Engineer: The target is RNA 2',3'-cyclic phosphodiesterase from Xanthomonadaceae: MQQLDLAGFDRTDSTPRYRLFFALWPEAAVRAGIDAVARRLDAGFDSGGRRIQPHRYHLTLQFLGEHPEDCRRVVDAACRAAERIRIPAFDLVLDRAGSFPIRSAPCWLGCAVMPDGLRALWDGLGLALARESIRTLSGKQLTPHVTVVRDAARRWPDTALPLPVAWRVAAFSLLQSDMRQQFAYTELGRWTLRD

The starting minibinder is: SSSYNFLASSFTPEGIEQFYKDFNEAFQEFVKEHGFDDKNAAKALREFASDYIGPDDTADKLAKAFEEYIKKTGKVGPNTLLEFLRYLDKLD

Analyst: Every structure and binding effect here is a computed estimate, presumably sensible but never measured.

Engineer: Binder L88, in helix 4, rests against target R103. What does L88Q do?

Analyst: It is computed to be favorable and enters the parent sequence. Glutamine touches target I102 and R103 and hydrogen-bonds to the R103 backbone, while binder L91 also gains a bond to R103. The amide probably supplies a polar attachment that leucine cannot.

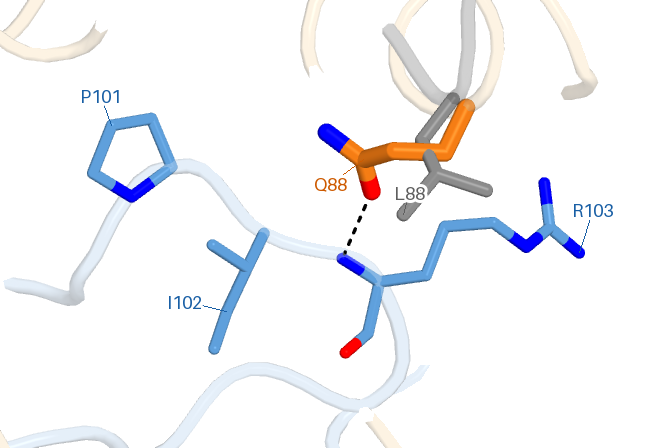
L88Q is shown with the old side chain gray, the new one orange, and target P101, I102 and R103 blue. Each close-up shows one of several predicted models, with close polar atoms joined by dashes; the discussion ignores those that don't recur across predictions.

Engineer: What about L7F with A49L? Binder L7 touches target R96 and W108, while A49 has no steady partner.

Analyst: The modelled interaction gets weaker. Binder F7 keeps only W108, L49 reaches target F100, and binder I16, E33 and D51 lose contacts. Added bulk may disturb the fit, but either replacement could be responsible.

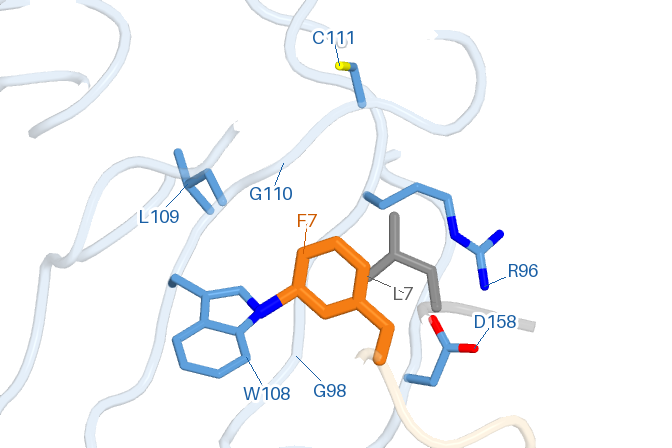
L7F is shown with target R96 and W108.

Engineer: Binder F11 lies in a loop against target W156, P157 and D158. How does F11N fare?

Analyst: This candidate is a better predicted binder and becomes the parent sequence. Asparagine hydrogen-bonds to the target D158 backbone, and binder Q88 gains a bond to the target P101 backbone. A compact polar group seems to suit this spot better than a ring.

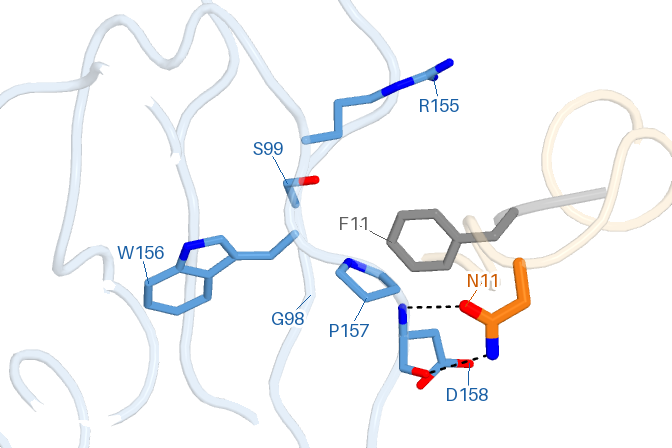
F11N appears beside target W156, P157 and D158.

Engineer: And I53V with D92K? Binder I53 touches target F100 and bonds through its backbone to H145, while D92 grazes target R103.

Analyst: The pair is computed to be unfavorable. Valine contacts target F100 and P106, and lysine still only grazes R103. The binder shifts, and its T58 leaves P106. A shorter side chain or a positive charge near arginine could explain it.

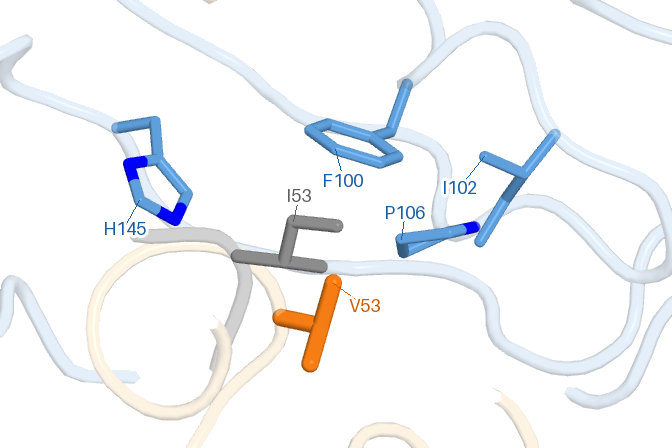
I53V is drawn with target F100, P106 and H145.

Engineer: Binder S50, in helix 2, sits against target F63. What happens with S50W?

Analyst: It makes a poorer predicted binder. Tryptophan reaches target R19, F63 and E66, but the binder moves, separating its D51 from F63 and its I53 from target F100. The ring is probably too large to fit without displacing its neighbors.

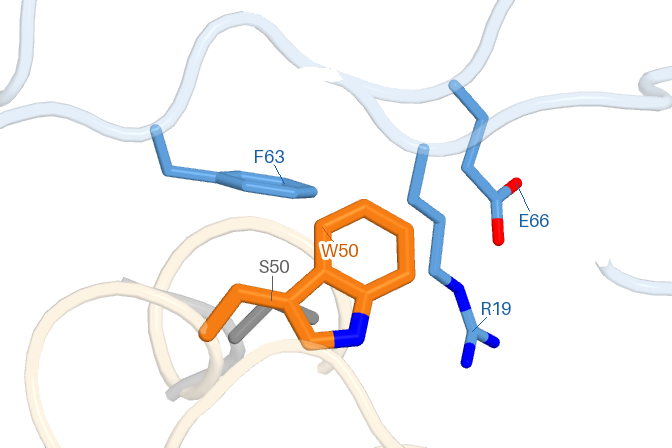
S50W is shown among target R19, F63 and E66.

Engineer: Binder A8 only brushes target D158. Does A8S matter?

Analyst: Predicted binding is about the same, so the parent sequence stays. Serine finds no lasting contact, which suggests its hydroxyl has little to do here.

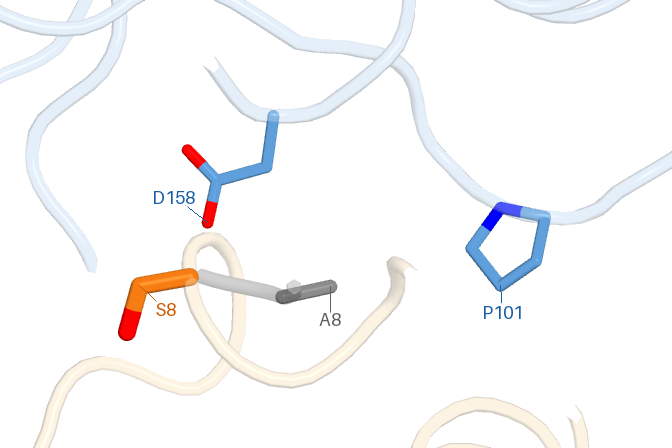
A8S appears with target P101 and D158.

Engineer: How about F19R with E47K? Binder F19 lies against target F100 and P101. Binder E47 forms a salt bridge with target R11 and touches L137.

Analyst: The modelled interaction gets much weaker. The new arginine keeps P101, loses F100 and sits near the positive target R155. The lysine keeps L137 but loses the salt bridge. The binder also shifts, costing its L7 and I16 contacts. Lost hydrophobic packing and mismatched charges are both plausible causes, and their shares cannot be separated.

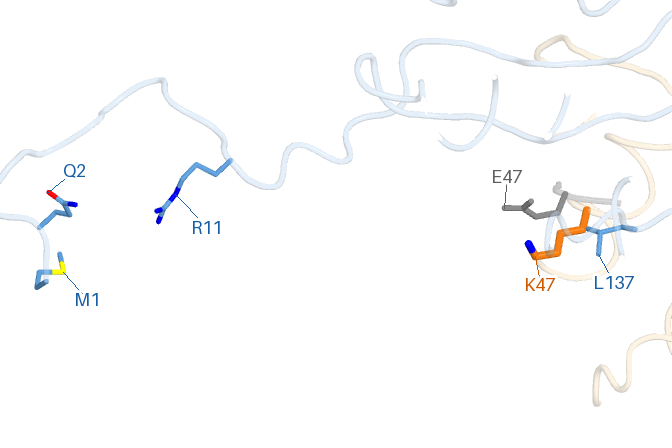
E47K is drawn with target R11 and L137.

Engineer: Binder F36 has no steady target contact, and D92 skims target R103. What do F36A and D92L do together?

Analyst: They are computed to be roughly neutral and are not kept. Alanine meets target F9, leucine brushes target R155, and binder L91 loses its backbone bond to R103. Small gains and losses may cancel.

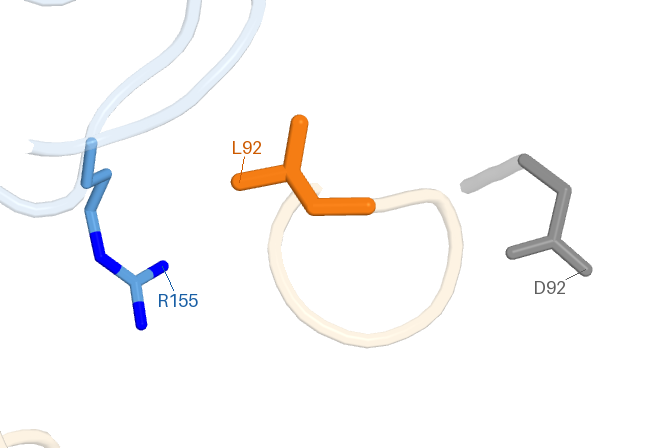
D92L is shown near target R155, with the old binder laid onto the new pose.

Engineer: Binder Y4 lightly touches target L142 and P144. What about Y4F?

Analyst: The modelled interaction hardly changes, and tyrosine stays. Phenylalanine settles against target T143, while binder L7 loses T143 and F100. This looks like one contact traded for others.

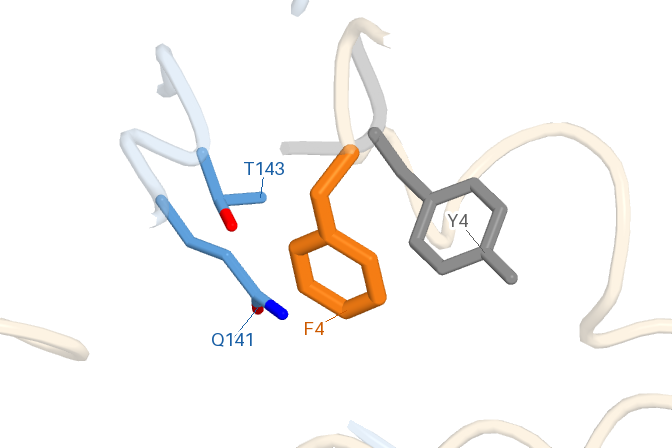
Y4F appears beside target Q141 and T143.

Engineer: Binder N11 bonds to the target D158 backbone, and I16 rests on target P101. How do N11R and I16Q fare?

Analyst: That candidate is a poorer predicted binder. Arginine touches D158 without the backbone bond, while glutamine keeps P101 and bonds to target R155. The binder repositions, and its Q88 loses the P101 bond but gains one to target R103. Losing asparagine's bond may matter, though I16Q could contribute too.

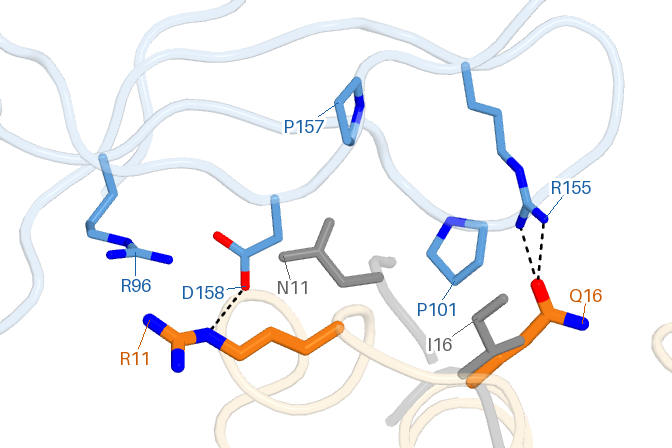
N11R and I16Q are shown with target P101, R155 and D158.

Engineer: Binder R46 forms a salt bridge with target E66 but lies near the like-charged target R19. What does R46L do?

Analyst: It is computed to be unfavorable. Leucine scarcely reaches E66, and binder L7 and L62 lose target F100 and I102, respectively. The salt bridge apparently outweighs the nearby repulsion.

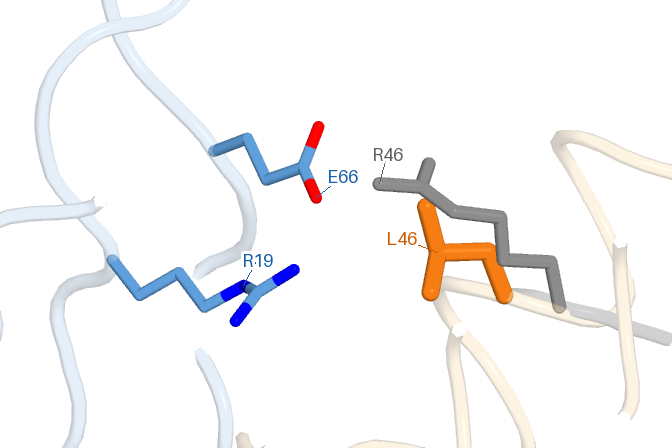
R46L is drawn with target R19 and E66.

Engineer: And S10Y? Binder S10 makes glancing contact with target S99, W156, P157 and D158.

Analyst: Predicted binding stays level, so serine remains. Tyrosine lies against target P101, while binder Q88 loses its bond to that residue and other contacts rearrange. The extra surface seems to bring no net benefit.

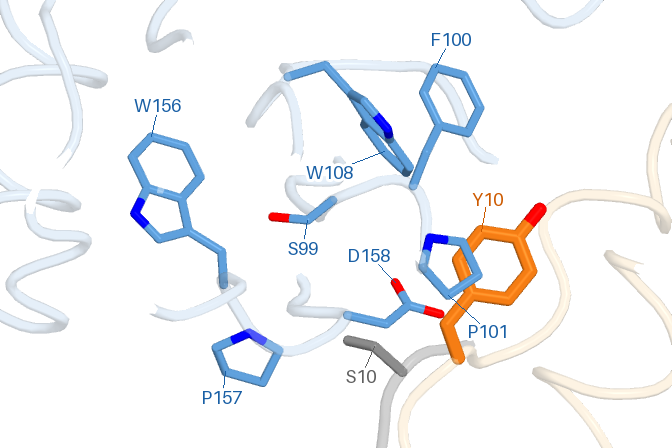
S10Y appears with target S99, P101 and W156.

Engineer: Binder Y52, in helix 2, only skims target F100, Q141, T143 and H145. What happens with Y52I?

Analyst: The modelled interaction gets stronger, and Y52I joins the parent sequence. Isoleucine itself merely brushes F100, T143 and H145, but binder I53 gains target P106. A smaller side chain may let its neighbor settle. However, binder D51 and Q88 lose hydrogen bonds, so the contacts do not fully explain the gain.

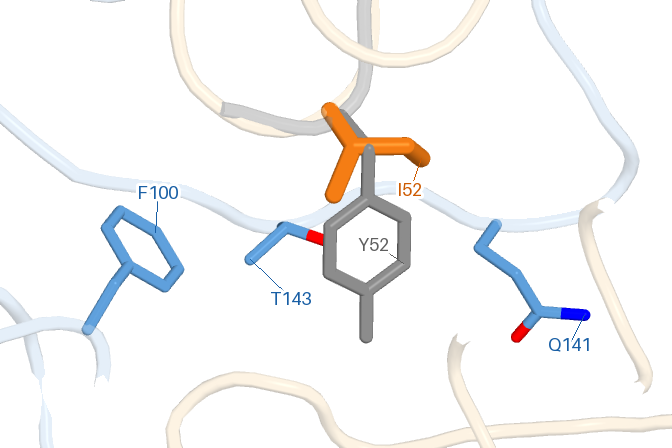
Y52I is shown beside target F100, Q141 and T143.

Engineer: Binder L85, in helix 4, just reaches target I102. What about L85V?

Analyst: The result is a poorer predicted binder. Valine has no steady target contact, but so faint a loss explains little. Its lower preference for helices may also count.

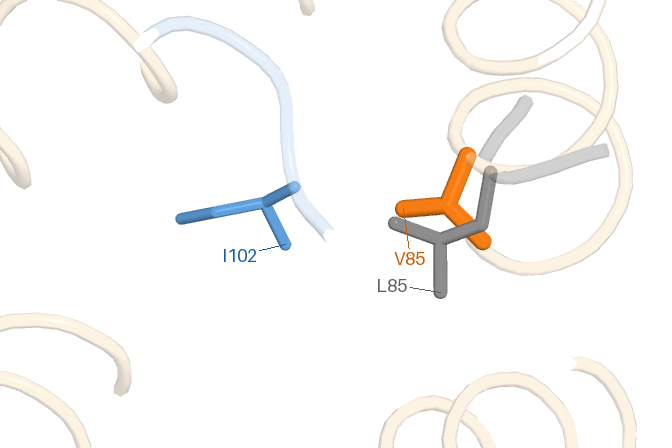
L85V is drawn with target I102.

Engineer: How about D51S with D89E? Binder D51 touches target F63, L137 and S138, and bonds to S138 and the G139 backbone. Binder D89 forms a salt bridge with target R155.

Analyst: Together they are computed to be favorable, and both are carried forward. Serine keeps F63 and L137 without those hydrogen bonds, and glutamate keeps the salt bridge. Removing a charge beside hydrophobic residues could help, as could a longer reach toward R155, but neither replacement is seen alone.

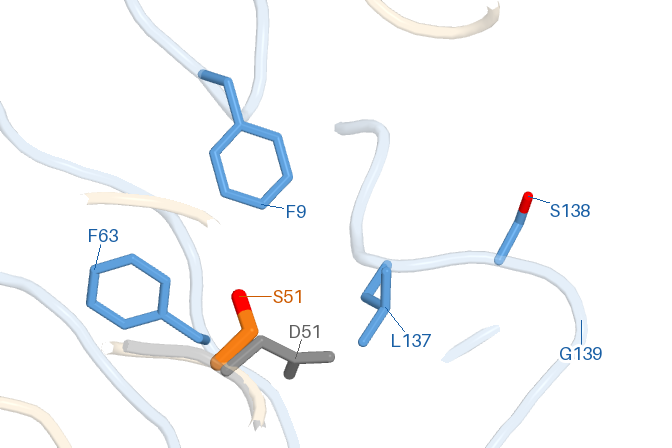
D51S appears among target F63, L137, S138 and G139.

Engineer: Binder K61, in helix 3, pairs with target D151 and sits near the positive target R50. What does K61I do?

Analyst: The modelled interaction is essentially unchanged, so lysine stays. Isoleucine grazes target S104, and both the D151 salt bridge and the one from binder D92 to target R103 disappear. Relief from repulsion may offset those losses.

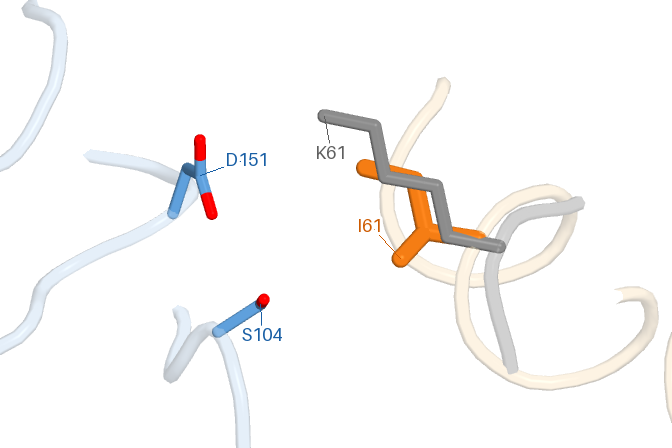
K61I is shown with target S104 and D151.

Engineer: Which candidate is best overall?

Analyst: The one carrying F11N, D51S, Y52I, L88Q and D89E. It is a far better predicted binder than the start, with a confidently modelled interface: SSSYNFLASSNTPEGIEQFYKDFNEAFQEFVKEHGFDDKNAAKALREFASSIIGPDDTADKLAKAFEEYIKKTGKVGPNTLLEFLRYQEKLD

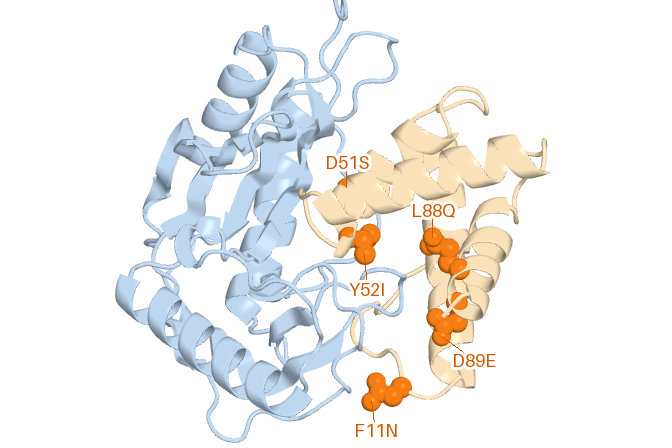
The whole complex shows the target in pale blue, the binder in pale orange, and side chains that differ from the start as orange spheres.

Engineer: What does this target want from a binder?

Analyst: The predictions favor hydrophobic side chains at binder L7, I16, F19 and I53, covering the target surface around F100, P101, P106 and W108. Binder Y20 bonds to the P101 backbone, and P55 lies against target F21, H58 and F63. Salt bridges surround these contacts, linking binder R46 to target E66, D57 to R150, D60 to R19 and E89 to R155.

They also favor neutral amides at binder positions 11 and 88, a small residue at 50, isoleucine over tyrosine at 52, and serine at 51 together with glutamate at 89. They argue against tryptophan at 50, leucine at 46 and valine at 85. Judging only from paired replacements, they also discourage added bulk at 7 and 49, N11R with I16Q, I53V with D92K, and above all positive charges at 19 and 47.